# Shaping a nanobody against a halobacterial YcfA family protein

The target, a YcfA family protein from Halobacteria, or possibly one domain of it: MGRRRYSGEDVRKVLVNHGPFYVDRIRGDHYILRWEPPADHDSSSRTVPVPDHDDLSTGTLRAIGEQAGMKDFQAFLDWLDRNS

The starting nanobody: QVQLVESGGGSVQAGGSLRLSCVASGDILAFSVMGWFRQAPGKEREGVAALLIILDDTYYADSVKGRFTVSLDNAKNTVYLQMNSLKPEDTALYYCAAGPTVRHPLLDTREYDYWGQGTQVTVSA

Co-folded model of the target and the binder:
């Protein structure tokens, strides 16, 4: 199965609608997404810059997945596909 | 379209262990969160543990921290709840649930679209 194209809008919407992230701010052509776990939770807050581009490179997608805390890259892509 | 089937419940003495399983009939990667809830007679359903499907993160109620562990086996489309050091107050009907969003994994049952039928756990003193 070949790699699907992923826009920044698609990725952002999945992270916000199907993940625990919210849009903290917009900086240039990037949406800065943030997750702040509950105070008694043993996880650090996460910040995920997502470019507002039509066709994100594989390297950009990998960086987004790692910053969001995804287990592995292919699972991240499969998750995007199922929730877009 | 998605069905969740719990198993592994039963009766056990206090201090014992049980492992609950929740098998999904659909692709588990279609969900964002899976959680375990429980309901004792005369009480409201409460969140026990939750696992974010893609994110490397788990949530536990204070009453079960250190005793219960939630885990995922993608190859088997199965979520587990390992329950150790069981107490009589853990007696309840345990439900597996799955949802498309992650906001309040232990608090808001409306985040979960699919629910299993429940499996009974009874812990004797």
């Amino acid at each position: 199965m070949g790699r699907r194209r992923y826009s920044g809008e698609d990725v952002r919407k999945v992270l916000v609608n199907h993940g625990p992230f919210y849009v903290d701010r917009i900086r240039g052509d990037h949406y800065i997404l943030r997750w702040e776990p509950p105070a008694d939770h043993d996880s650090s807050s996460r910040t995920v810059p997502v470019p507002d581009h039509d066709d994100l490179s594989t390297g950009t997608l990998r960086a987004i997945g790692e910053q969001a805390g995804m287990k592995d890259f292919q699972a991240f892509l499969d998750w995007l596909d199922r929730n877009s | 379209q998605v069905q969740l089937v719990e198993s592994g419940g039963g009766s056990v003495q206090a201090g014992g262990s049980l492992r609950l399983s929740c098998v999904a009939s659909g692709d588990i990667l279609a969900f964002s969160v899976m959680g375990w809830f429980r309901q004792a007679p005369g009480k409201e359903r409460e969140g026990v543990a939750a696992l974010l499907i893609i994110l490397d993160d788990t949530y536990y109620a204070d009453s079960v921290k250190g005793r219960f562990t939630v885990s995922l086996d993608n190859a088997k489309n199965t979520v587990y709840l390992q329950m150790n050091s069981l107490k009589p107050e853990d007696t309840a009907l345990y439900y597996c649930a799955a949802g498309p969003t992650v906001r309040h994994p232990l608090l808001d049952t409306r985040e979960y679209d699919y629910w299993g039928q429940g499996t009974q756990v009874t812990v004797s003193a």

The site spans the target's helices (His18, Trp79, Arg82), a strand (Trp35) and loops around Pro20, His41 and Met70. All three of the binder's CDR loops reach it. Residues are numbered sequentially along each chain, not by an antibody scheme.

All structures and binding effects here are computed predictions, not measurements. Each step modifies the working design, the best so far.

## 1. I54Y and D57E

In the binder's CDR2, Ile54 rests against target Met70, Ala75, Phe76 and Trp79, while Asp57 hydrogen-bonds to target His41 and Ser43. How do I54Y and D57E affect affinity?

Result: Predicted affinity rises greatly, and both enter the working design. Tyr54 retains target Ala75 and Trp79, and Glu57 adds a salt bridge to target Arg46. Glutamate's longer reach may help, but the two effects cannot be separated.

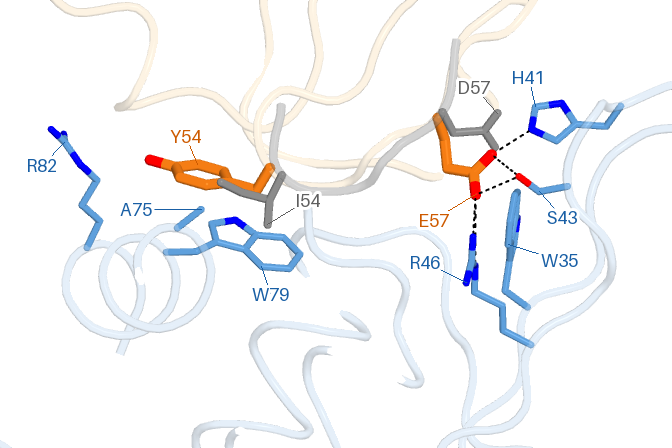
I54Y and D57E near target Arg46 and Trp79, with old side chains gray, new ones orange and target residues blue. The close-ups each come from a single predicted structure, whose polar contacts are dashed; the text counts only contacts that most of the models share.

## 2. L55R

Binder Leu55, in CDR2, nestles among target Pro20, Phe21, Met70 and Trp79. Might L55R bind more poorly?

Result: Yes, far poorer binding is expected, so leucine stays. The variant cannot be placed reliably, plausibly because this hydrophobic pocket offers a charge no partner.

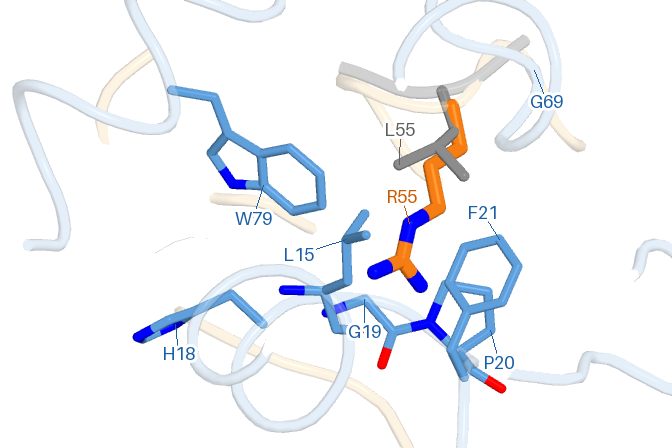
L55R laid onto the earlier design's pose, near target Pro20, Phe21 and Trp79.

## 3. V102I

Binder Val102, in CDR3, lies against target Gly19 and Pro20. Is V102I a help, a hindrance or neither?

Result: Neither, by prediction, and valine remains. Isoleucine touches the same pair, so its extra carbon apparently adds little.

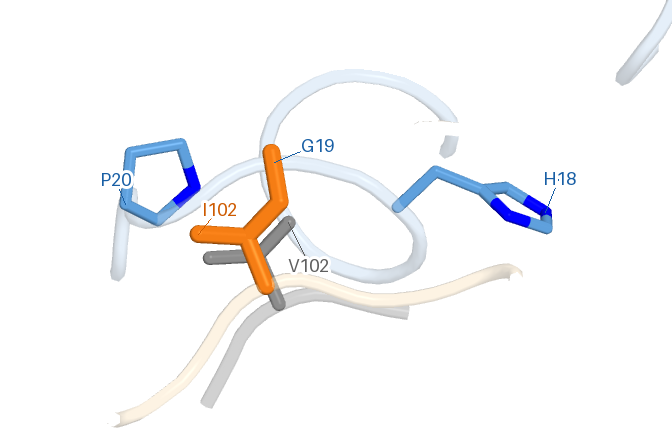
V102I beside target Gly19 and Pro20.

## 4. P100R

The backbone of binder Pro100, in CDR3, hydrogen-bonds to target His18. Is P100R an improvement or a regression?

Result: A predicted improvement, which is carried forward. Arg100 keeps that bond and adds one to target Asn83, while binder Leu55 gains target Ala68 and Gly69. The long side chain probably helps by reaching a polar partner that proline cannot.

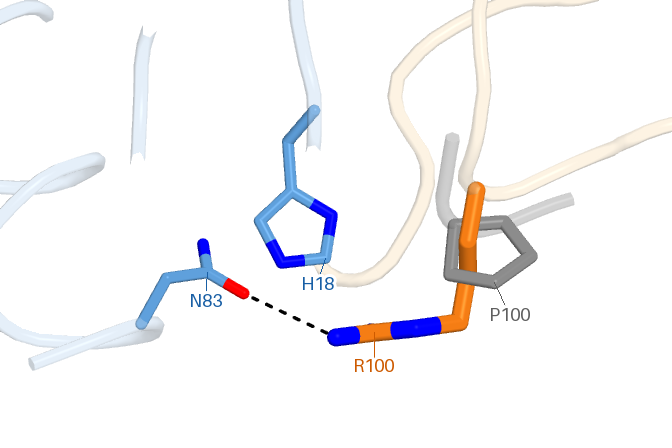
P100R with target His18 and Asn83.

## 5. L29N

Binder Leu29, in CDR1, only grazes target Arg82. What does L29N do to affinity?

Result: Computed affinity decreases, so leucine stays. Asn29 makes a backbone hydrogen bond to target Arg82, but binder Leu55 loses target Ala68 and Gly69, which may outweigh the gain.

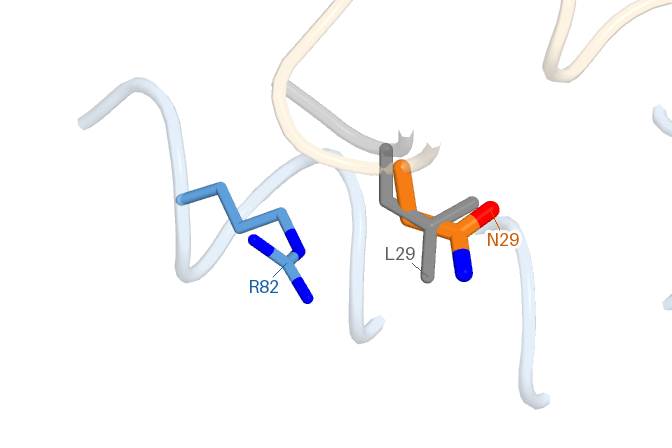
L29N beside target Arg82.

## 6. Y54V

Binder Tyr54 leans on target Ala75 and Trp79 and bonds backbone to backbone with target Lys71. Should Y54V weaken binding?

Result: Yes, weaker binding is predicted, and tyrosine is kept. Val54 touches target Met70 and Trp79, but binder residues 52 to 54 all lose their backbone bonds to target Lys71. The smaller side chain may seat the loop differently.

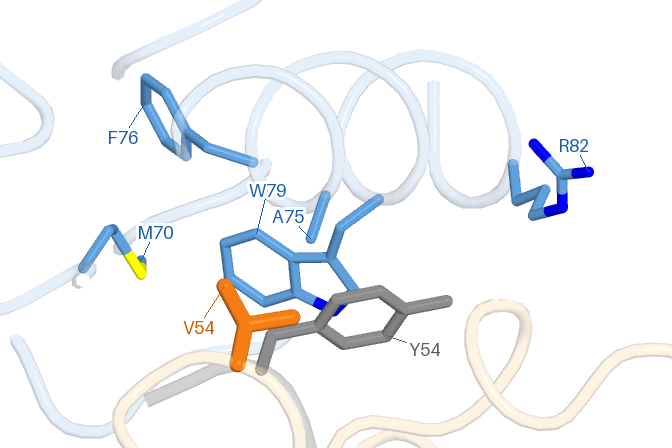
Y54V among target Met70, Ala75 and Trp79.

## 7. S32Y

Binder Ser32, in CDR1, hydrogen-bonds to the backbone of target His18. Does S32Y help or hinder?

Result: It is a large predicted hindrance, so serine stays. Tyr32 meets target Gly19, Pro20 and Trp79, but neither it nor binder Arg100 bonds to target His18. The ring seems too bulky to preserve those bonds.

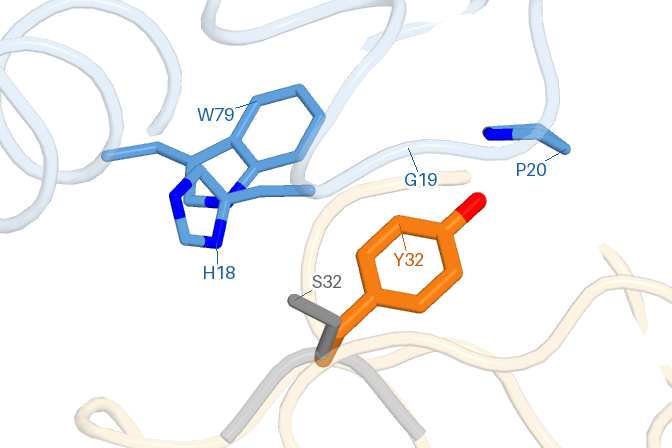
S32Y near target His18, Pro20 and Trp79.

## 8. Y54V and T58Q

In CDR2, binder Tyr54 contacts target Lys71, Ala75 and Trp79, while Thr58 just brushes target His41. Is Y54V with T58Q an advance or a setback?

Result: A predicted setback, and neither is kept. Gln58 remains marginal, and the backbone bonds to target Lys71 vanish again. Y54V alone could account for the decline.

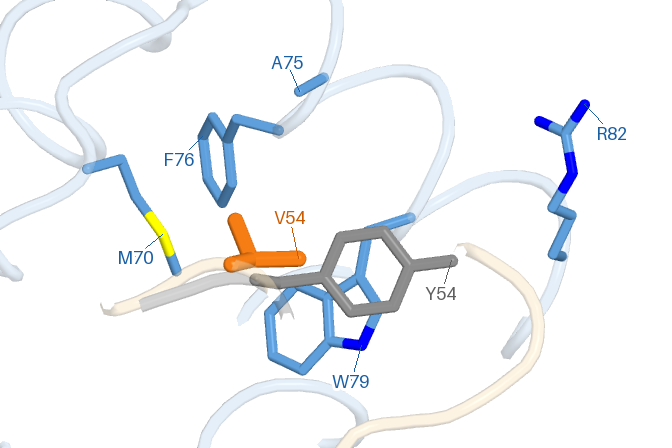
Y54V near target Met70, Phe76 and Trp79.

## 9. S32G

Binder Ser32 reaches the backbone of target His18 with its hydroxyl. How does S32G change affinity?

Result: Predicted affinity falls sharply, so serine remains. Gly32 has no lasting contact, and binder Leu52 and Leu55 lose some packing, although binder His104 gains target Pro38 and Asp40. Smallness is apparently not enough without the hydroxyl, and glycine may also loosen the loop.

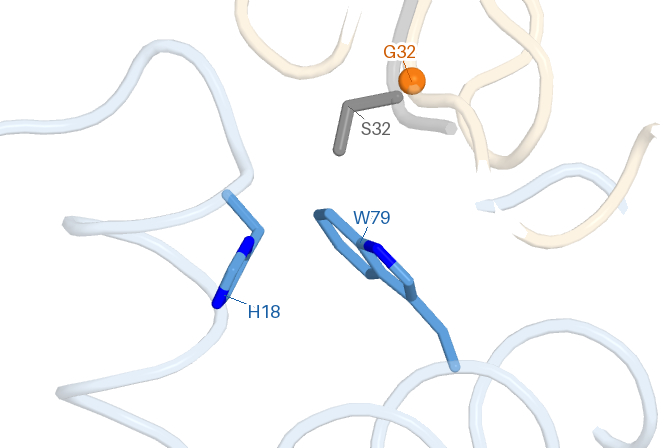
S32G near target His18 and Trp79.

## 10. Y54V and V102I

Binder Tyr54 sits against target Ala75 and Trp79, and Val102 against target Gly19 and Pro20. Might Y54V with V102I bind less well?

Result: Yes, poorer binding is expected, and both are dropped. Ile102 keeps valine's partners, so the likelier cause is the renewed loss of backbone bonds to target Lys71.

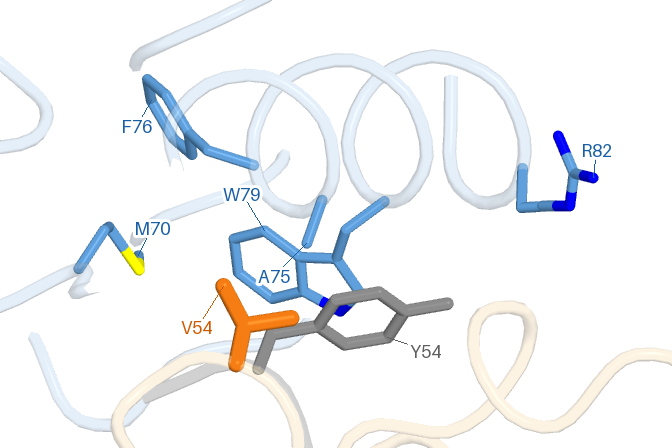
Y54V beside target Met70 and Trp79.

## 11. D27S and Y54R

Binder Asp27, in CDR1, forms a salt bridge with target Arg82, and Tyr54 touches target Ala75 and Trp79. What is the verdict on D27S with Y54R?

Result: A severe predicted hindrance, so the working design stands. No dependable arrangement of the complex emerges. Removing an acid and adding a positive charge near target Arg82 could both hurt, but neither is tested alone.

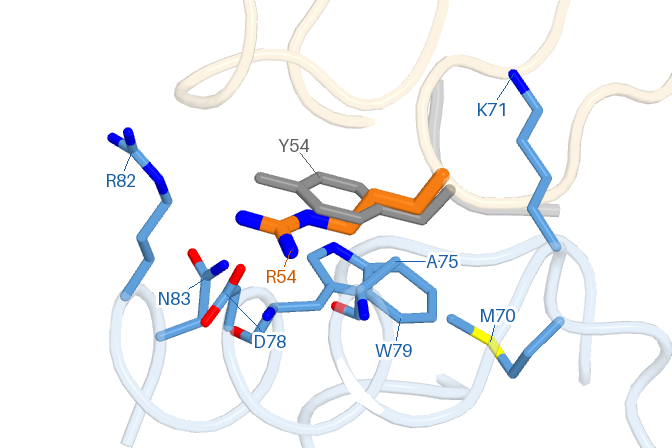
Y54R laid onto the earlier design's pose, near target Trp79 and Arg82.

## 12. A30D and L55F

Binder Ala30, in CDR1, scarcely reaches target Arg82. Binder Leu55 contacts target Pro20, Phe21, Ala68, Gly69, Met70 and Trp79. Are A30D and L55F an improvement or a regression?

Result: A predicted improvement, and both join the working design. Asp30 forms a salt bridge with target Arg82, and Phe55 keeps leucine's partners, though binder Leu52 and Asp56 lose backbone bonds to the target. Charge pairing, a fuller pocket or both may explain the gain.

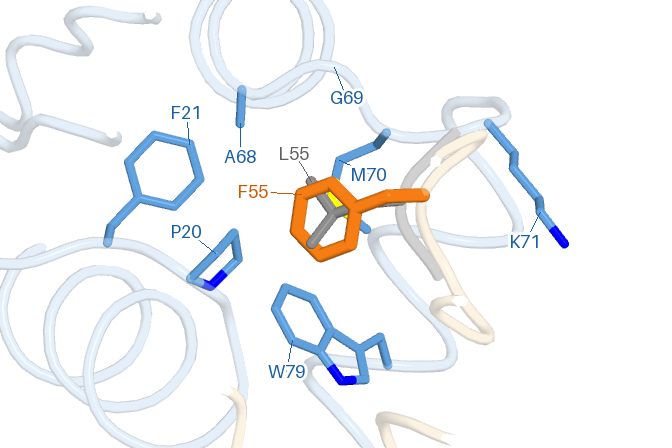
L55F among target Pro20, Phe21, Met70 and Trp79.

## 13. Y54V and L107F

Binder Tyr54 now touches target Met70 as well as Ala75 and Trp79, while Leu107, in CDR3, has no consistent partner. What effect do Y54V and L107F have on affinity?

Result: No discernible effect is predicted, and neither is adopted. Phe107 stays unengaged. Val54 meets target Phe76 and Trp79 and this time keeps the backbone bond to target Lys71, perhaps explaining why valine is tolerated here.

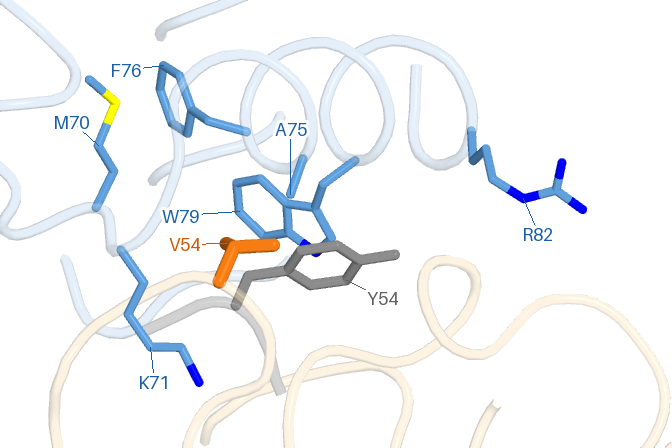
Y54V with target Lys71, Phe76 and Trp79.

## 14. D30L and Y59I

Binder Asp30 pairs with target Arg82, and Tyr59, in CDR2, covers target Pro38 and His41. Would D30L with Y59I bind more poorly?

Result: Yes, much poorer binding is predicted, and both are discarded. Leu30 cannot form the salt bridge, and Ile59 keeps target Pro38 but loses His41. Either loss could contribute.

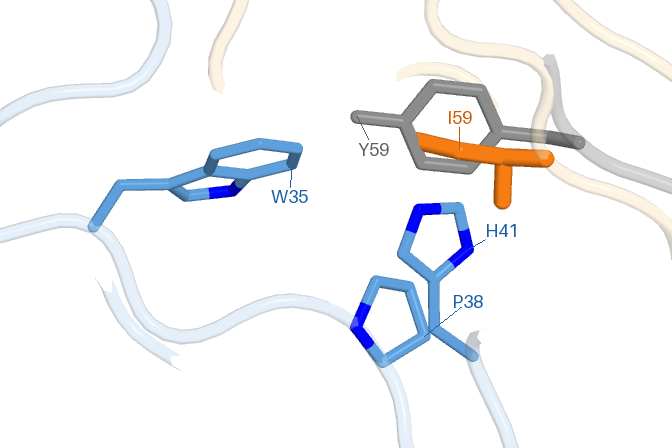
Y59I near target Pro38 and His41.

## 15. S32Q and Y54W

Binder Ser32 bonds to target His18, and Tyr54 rests on target Met70, Ala75 and Trp79. Are S32Q and Y54W a help or a hindrance?

Result: A major predicted hindrance, so neither is kept. Trp54 extends to target Asp78 and Arg82, and Gln32 bonds to target Trp79, but binder positions 32 and 100 lose their bonds to target His18. This echoes S32Y, although tryptophan may share the blame.

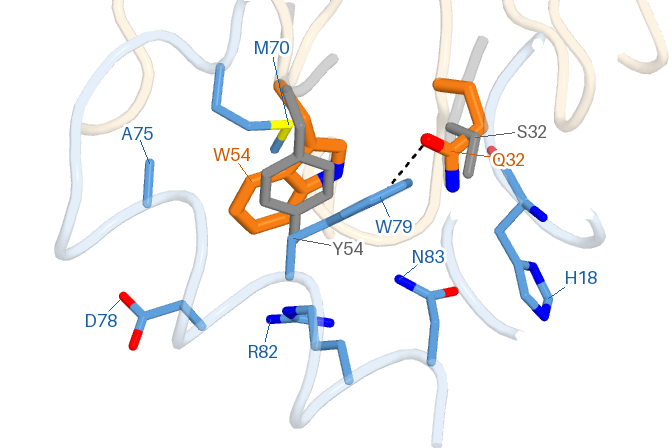
S32Q and Y54W near target His18, Trp79 and Arg82.

## 16. E57H and V102S

Binder Glu57 engages target Trp35, His41, Ser43 and Arg46, while Val102 touches target Gly19 and Pro20. Is E57H with V102S an improvement or a regression?

Result: A predicted regression, leaving the working design unchanged. His57 lies against target Trp35 and His41 without glutamate's hydrogen bonds or salt bridge. Ser102 trades its packing for a bond to the backbone of target His18. Either exchange may be costly.

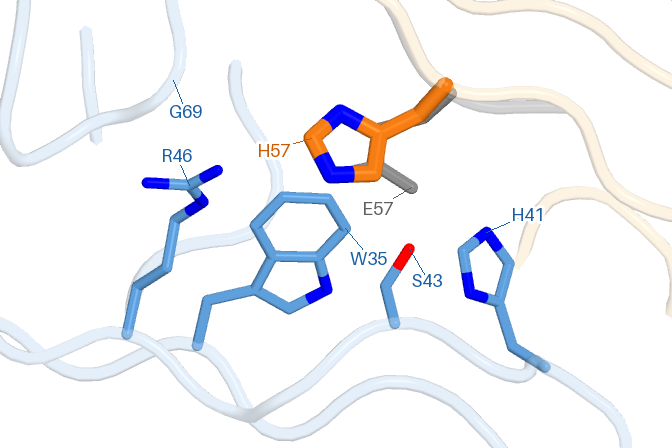
E57H among target Trp35, His41, Ser43 and Arg46.

## What does this target want from a binder?

The best design carries A30D, I54Y, L55F, D57E and P100R. Its interface is confidently modelled, and it is predicted to bind far better than the start.

Its sequence: QVQLVESGGGSVQAGGSLRLSCVASGDILDFSVMGWFRQAPGKEREGVAALLIYFDETYYADSVKGRFTVSLDNAKNTVYLQMNSLKPEDTALYYCAAGRTVRHPLLDTREYDYWGQGTQVTVSA

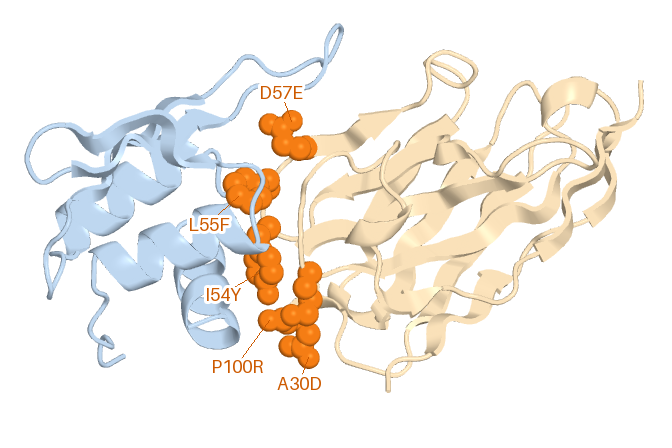
The final complex, with the target pale blue, the binder pale orange and substituted side chains as orange spheres.

The predictions favor a hydrophobic center in CDR2, with binder Phe55 in the pocket lined by target Pro20, Phe21, Met70 and Trp79. Beside it, tyrosine is the dependable choice at binder position 54, where the backbone bond to target Lys71 appears important.

Around that center, they favor acids facing the target's arginines: binder Glu57 for Arg46, and binder Asp27 and Asp30 for Arg82. Much of this evidence comes from paired substitutions. Single substitutions support the binder's small, hydrogen-bonding Ser32 at target His18, its long Arg100 at target Asn83, and leucine over asparagine at position 29. Binder Tyr59 supplies a ring against target Pro38 and His41, and either valine or isoleucine suits position 102.

The predictions argue against putting a positive charge in the hydrophobic pocket, replacing binder Ser32, or giving up the salt bridges. They also warn against gaining contacts at the expense of the hydrogen bonds to target His18.